Client: What are the two sequences?

Consultant: The target is a DUF6884 domain-containing protein, possibly just one domain of it: MLRKRIALVTACGNKKEETPQKAWKLYKSARVRHLYRRSKELNLPFFIISAKYGLISADEVIEPYNAVMTDEKCEELKEKILSKLKDFDVIIYYRGGARKTYLDCISEVAKELGKELIVFGYGNMGDIGKLADILEEYGER

The starting design is an 83-residue minibinder: NEFFRRIEEVLREHGIDESIAERFMRRLREIMRSGLDEEDVMEKFYEALVKLGSEQGASKKEFDEMLSEMSQALVEHMRRLNQ

Client: Where do they meet?

Consultant: The binder's third and fourth helices face a helical stretch of the target carrying Arg33, His34, Arg37 and Arg38. Target Lys15 and Lys28 sit in loops nearby, and Asn124, Met125 and Gly126 form another patch. All structures and binding outcomes here are computed estimates, and none has been measured. Each mutant is compared with the parent sequence, meaning the best design so far, and every replacement is in the binder.

Client: Glu43, on the third helix, forms a salt bridge with target Arg33 and rests against Lys28, though it also lies near the negative Glu17. What does Glu43 to Lys do?

Consultant: It brings a large predicted loss, with no reliable binding arrangement. Reversing the charge probably turns attraction to Arg33 and Lys28 into repulsion, outweighing any benefit near Glu17.

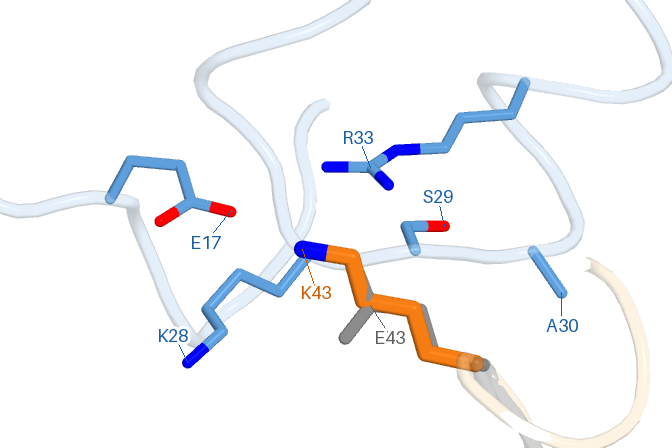
Glu43 to Lys, overlaid on the parent pose near Glu17, Lys28 and Arg33, with the old side chain gray, the new one orange and target residues blue. Only one of the repeated predictions is pictured each time, with dashes for its possible hydrogen bonds; a bond that most other predictions lack is treated as absent in the text.

Client: What about Glu39 to Arg with Lys60 to Arg? Glu39, on the third helix, touches target Lys15; Lys60, on the fourth, touches Arg38 and Glu41.

Consultant: The predicted loss is large, and the binder's placement becomes uncertain. Both arginines would sit beside positive target residues, but this pair cannot show which matters more.

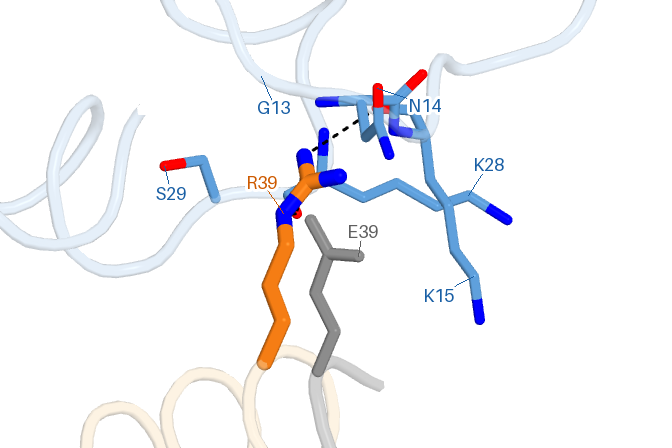
Glu39 to Arg, with target Asn14, Lys15 and Lys28.

Client: Suppose Glu39 to Lys accompanies Glu43 to Leu, changing the residues that meet target Lys15 and Arg33.

Consultant: That gives a heavy predicted loss and no dependable complex. Two acids disappear and a positive charge arrives, which plausibly suits this basic surface poorly.

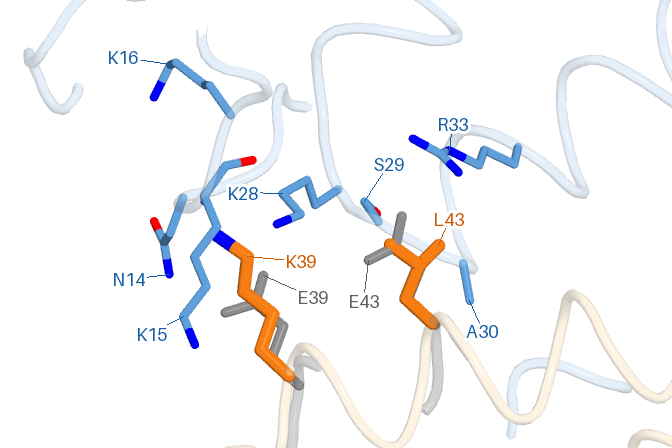
Glu39 to Lys and Glu43 to Leu, overlaid on the parent pose near target Lys15, Lys28 and Arg33.

Client: And Glu47 to Pro with Leu67 to Val? Glu47 pairs with target Arg33, while Leu67, on the fourth helix, nestles against His34, Met125 and Gly126.

Consultant: Together they cause a large predicted loss, leaving the docking unresolved. Proline removes a charge and tends to disrupt helices, while valine has less reach than leucine. Either could be responsible.

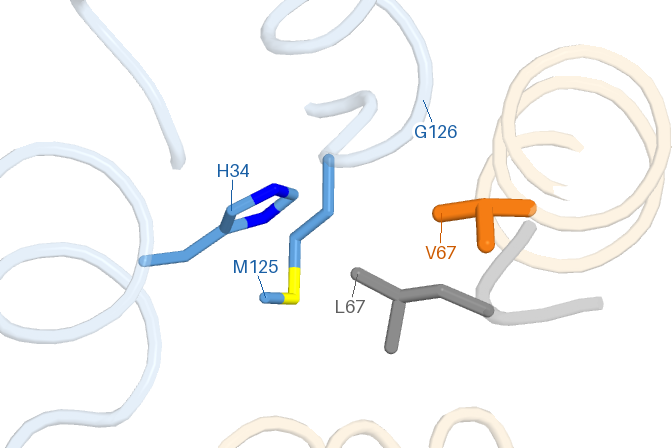
Leu67 to Val, with target His34, Met125 and Gly126.

Client: Phe63 leans on target His34. Its neighbor Asp64 hydrogen-bonds to His34, forms a salt bridge with Arg38 and touches Gly129. How do Phe63 to Tyr and Asp64 to Gly fare?

Consultant: They show a steep predicted loss, without a trustworthy bound structure. Glycine cannot make aspartate's side-chain bonds and may loosen the helix; tyrosine's added hydroxyl might also fit badly.

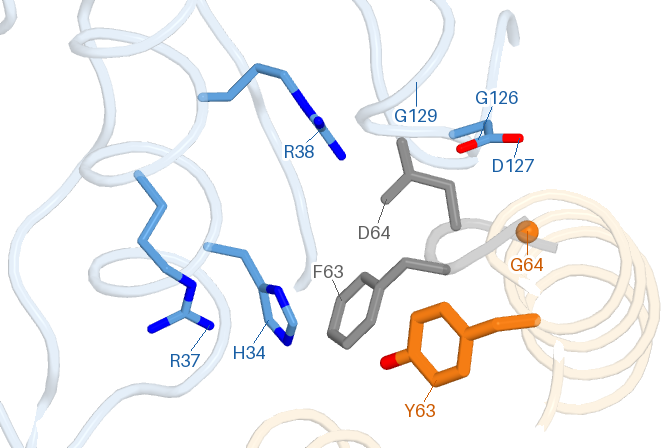
Phe63 to Tyr and Asp64 to Gly, with target His34, Arg38 and Gly129.

Client: What happens with Glu39 to Ala and Glu47 to Gln, where the acids meet target Lys15 and Arg33 respectively?

Consultant: A large predicted loss follows, and no clear binding mode emerges. Glutamine keeps glutamate's size but cannot form a salt bridge, and alanine removes another charge. Weaker overall attraction is a reasonable explanation.

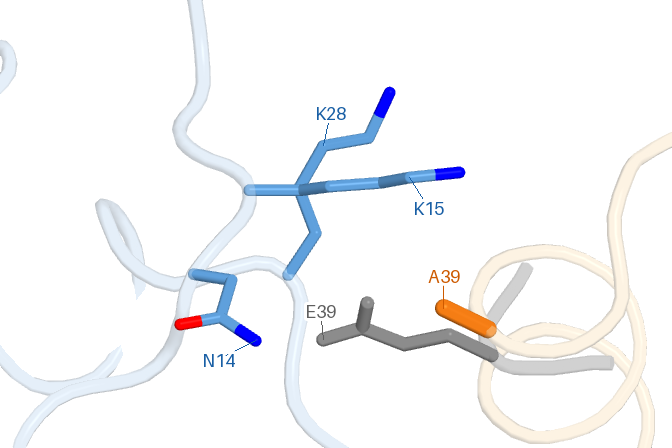
Glu39 to Ala, overlaid on the parent pose near target Asn14, Lys15 and Lys28.

Client: Take Leu67 to Phe alone, at the contact with target His34, Met125 and Gly126.

Consultant: This mutant suffers a large predicted loss and has no convincing placement. Phenylalanine is still hydrophobic, so its bulky, flat ring may simply be the wrong shape for the space.

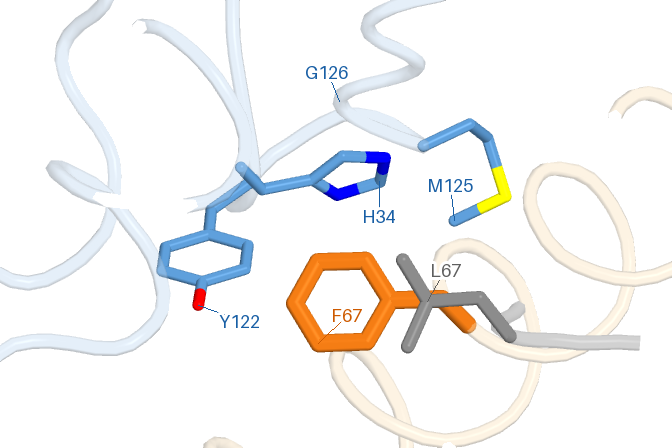
Leu67 to Phe, with target His34, Tyr122, Met125 and Gly126.

Client: How about Phe63 to Ala with Ser71 to Asp? Phe63 contacts target His34, and Ser71, farther along the fourth helix, only grazes Asn124.

Consultant: The result is a large predicted loss, with the complex poorly defined. Alanine gives up the ring against His34, and aspartate adds charge near a neutral patch. Their effects cannot be separated.

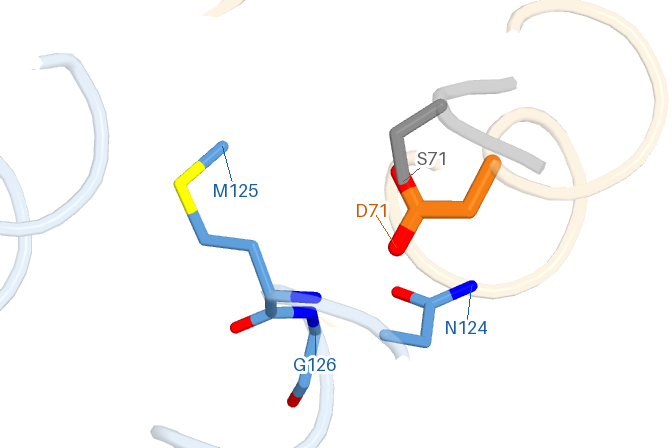
Ser71 to Asp, overlaid on the parent pose near target Asn124, Met125 and Gly126.

Client: What if Glu43 to Leu is paired with Leu67 to Gln, altering the bridge to target Arg33 and the packing around Met125?

Consultant: That pairing carries a major predicted loss and yields no reliable arrangement. It probably mismatches both spots, putting a greasy side chain among charges and a polar one into a hydrophobic contact.

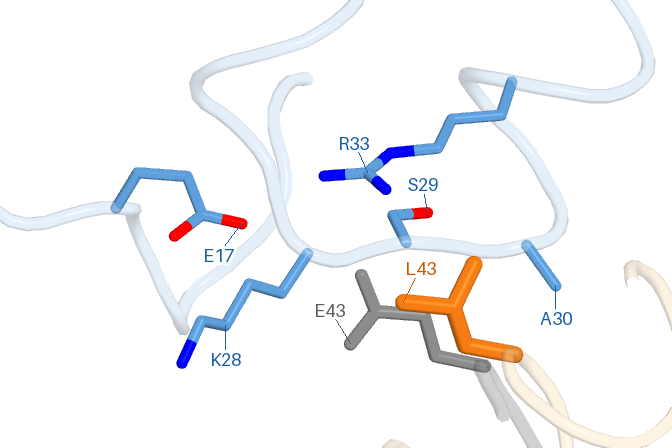
Glu43 to Leu, with target Glu17, Lys28 and Arg33.

Client: What does Lys60 to Ala do? The lysine lies against target Arg38 and Glu41.

Consultant: It produces a large predicted gain, and this mutant becomes the parent sequence. Ala60 no longer contacts Glu41, but its backbone hydrogen-bonds to Arg38. Removing a long, positive side chain probably eases repulsion and crowding, letting that arginine reach the main chain.

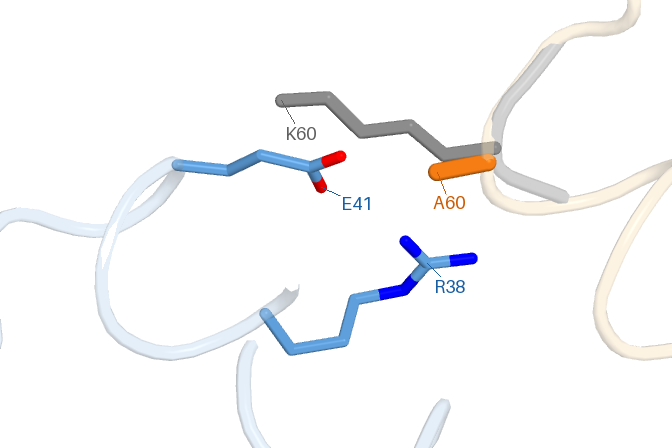
Lys60 to Ala, with target Arg38 and Glu41.

Client: With Ala60 in place, what about Glu39 to Phe and Asp40 to Asn? Both old residues touch target Lys15, Asp40 through a salt bridge.

Consultant: There is a large predicted loss against the new parent sequence, and the docking is uncertain. Neutralizing both acids likely weakens the hold on Lys15, though the phenyl ring's bulk could contribute.

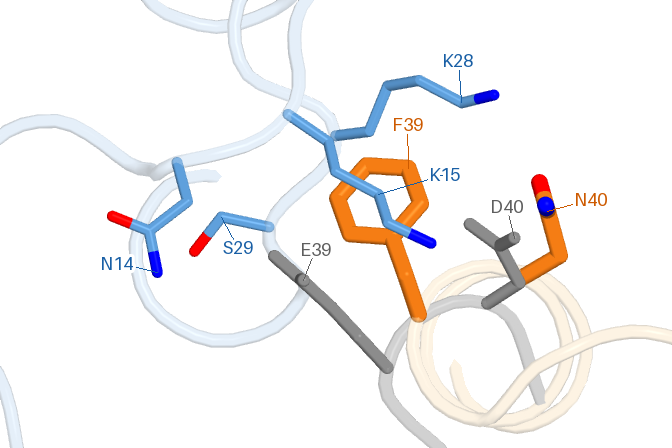
Glu39 to Phe and Asp40 to Asn, overlaid on the parent pose near target Asn14, Lys15 and Lys28.

Client: And Ser54 to Ala with Ser71 to Thr? Ser54, on the third helix, has no consistent contact with the target, and Ser71 just brushes Asn124.

Consultant: These give a clear predicted gain, and both join Ala60 in the parent sequence. Thr71 now packs against target Asn124, while Ala54 still has no consistent contact. Threonine's extra methyl may fill a gap, and alanine may steady the helix, but neither can be credited alone.

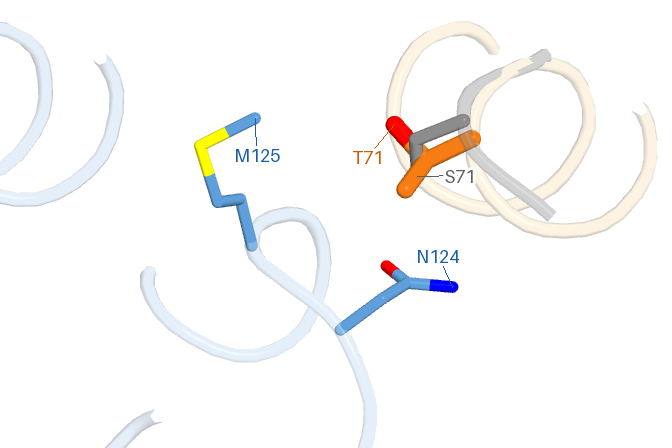
Ser71 to Thr, with target Asn124 and Met125.

Client: What about Leu67 to Ile, again beside target His34, Met125 and Gly126?

Consultant: Even this isomer brings a large predicted loss, with no dependable placement. Isoleucine branches closer to the backbone, which suggests that the site needs leucine's particular shape as well as its size and greasiness.

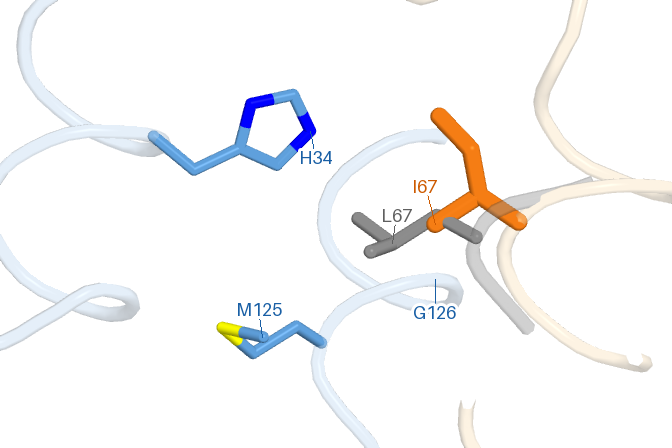
Leu67 to Ile, overlaid on the parent pose near target His34, Met125 and Gly126.

Client: How does Asp64 to Ser fare, given aspartate's bonds to target His34 and Arg38 and its contact with Gly129?

Consultant: Its predicted loss is large, and the bound structure is unresolved. Serine can hydrogen-bond, but it is shorter and uncharged. The carboxylate linking His34 and Arg38 therefore seems important, consistent with the earlier glycine mutant.

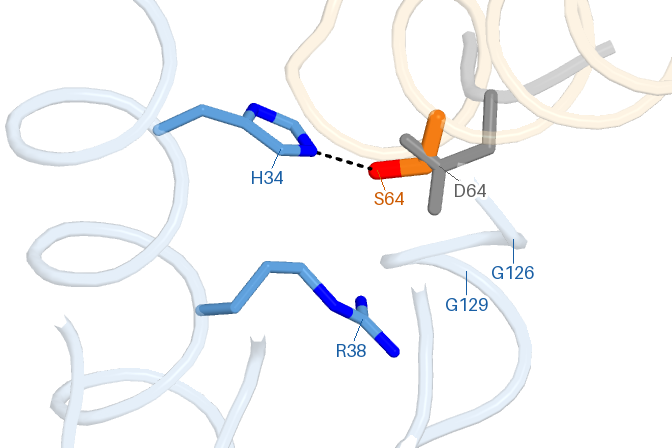
Asp64 to Ser, with target His34, Arg38 and Gly129.

Client: Consider Glu39 to Met with Glu43 to Asp, at the contacts with target Lys15 and with Lys28 and Arg33.

Consultant: The two lead to a steep predicted loss and no clear binding mode. Aspartate keeps the charge but may fall short of Arg33, while methionine removes the acid near Lys15. Either might explain it.

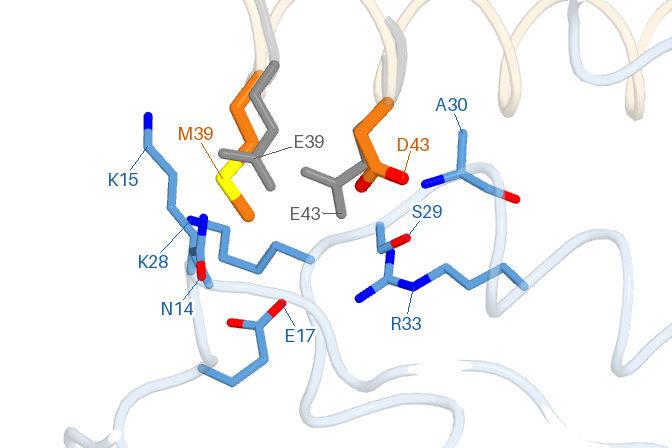
Glu39 to Met and Glu43 to Asp, overlaid on the parent pose near target Lys15, Lys28 and Arg33.

Client: What happens with Leu67 to Ser, where leucine meets target His34, Met125 and Gly126?

Consultant: A large predicted loss results, without a convincing complex. Small, polar serine probably leaves the space unfilled. Like the larger and differently branched replacements, it appears unable to reproduce leucine's fit.

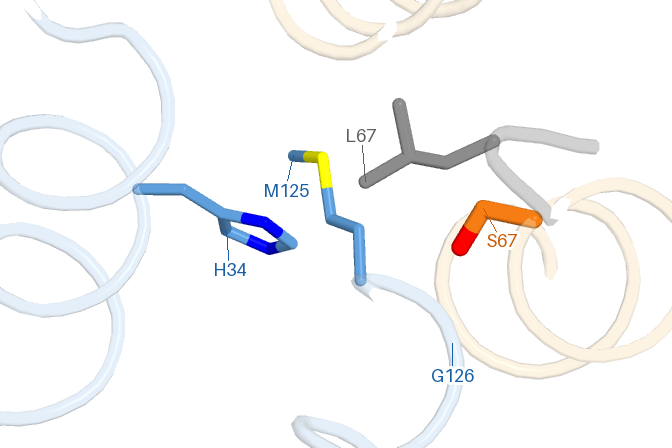
Leu67 to Ser, with target His34, Met125 and Gly126.

Client: On the third helix, Met42 touches target Met125. Tyr46 lies against Ala30, Arg33 and His34, and in this parent sequence hydrogen-bonds to His34 and Arg37. What about Met42 to His with Tyr46 to Phe?

Consultant: The predicted loss is large, and the binder shifts. His42 now meets target Gly97 and Tyr122, while Phe46 touches Ala30, Arg31, His34, Tyr122 and Ile128. Binder Asp37, Glu39 and Asp40 all let go of Lys15, and Glu39 turns to target Asn14, Ala98 and Arg99. Losing tyrosine's hydroxyl, methionine's packing or both may release the original alignment, and the new contacts apparently do not compensate.

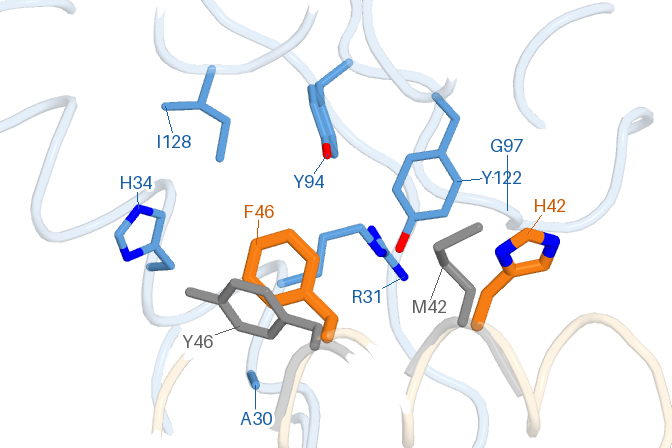
Met42 to His and Tyr46 to Phe, with the old binder overlaid on the new pose near target Ala30, His34, Gly97 and Tyr122.

Client: And Glu39 to Arg by itself, where glutamate rests on target Lys15?

Consultant: Alone it causes a large predicted loss, with no reliable docking. Glu39 shows no salt bridge in the parent sequence, but its charge probably still suits this basic region, where arginine would be repelled. That fits the neutral and positive replacements in the paired mutants too.

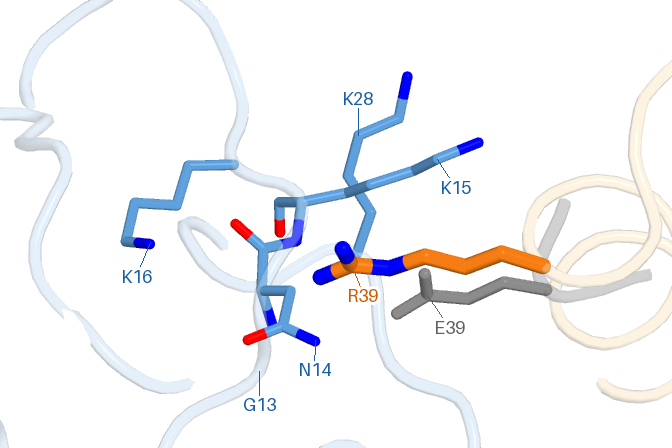
Glu39 to Arg, overlaid on the parent pose near target Lys15, Lys16 and Lys28.

Client: Which design comes out best overall?

Consultant: The one carrying Ser54 to Ala, Lys60 to Ala and Ser71 to Thr, with a large predicted gain over the start and a confidently modelled interface: NEFFRRIEEVLREHGIDESIAERFMRRLREIMRSGLDEEDVMEKFYEALVKLGAEQGASAKEFDEMLSEMTQALVEHMRRLNQ

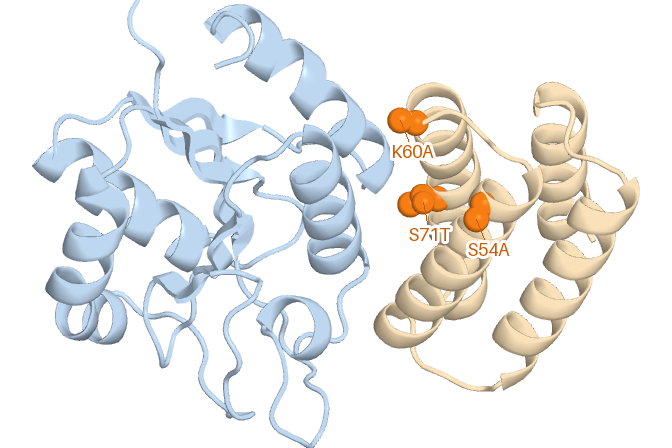
The final complex, with the target pale blue, the binder pale orange and the changed side chains as orange spheres.

Client: So what does this target want from a binder?

Consultant: The predictions favor an acidic face along the third helix and the loop before it: binder Asp37, Glu39 and Asp40 around target Lys15, and Glu43 and Glu47 at Arg33. Around target His34, they favor keeping Tyr46 with its hydroxyl, the ring of Phe63, the carboxylate of Asp64 and leucine specifically at 67, with Met42 against target Met125. Single replacements support Glu39, Glu43, Asp64 and Leu67; the others rest on contacts or paired changes.

At the edges, the predictions favor small, neutral Ala60 beside target Arg38, and Thr71 against Asn124 in combination with Ala54. They disfavor positive side chains facing the target's lysines and arginines, removing the acids, and changing the size, branching or polarity of Leu67.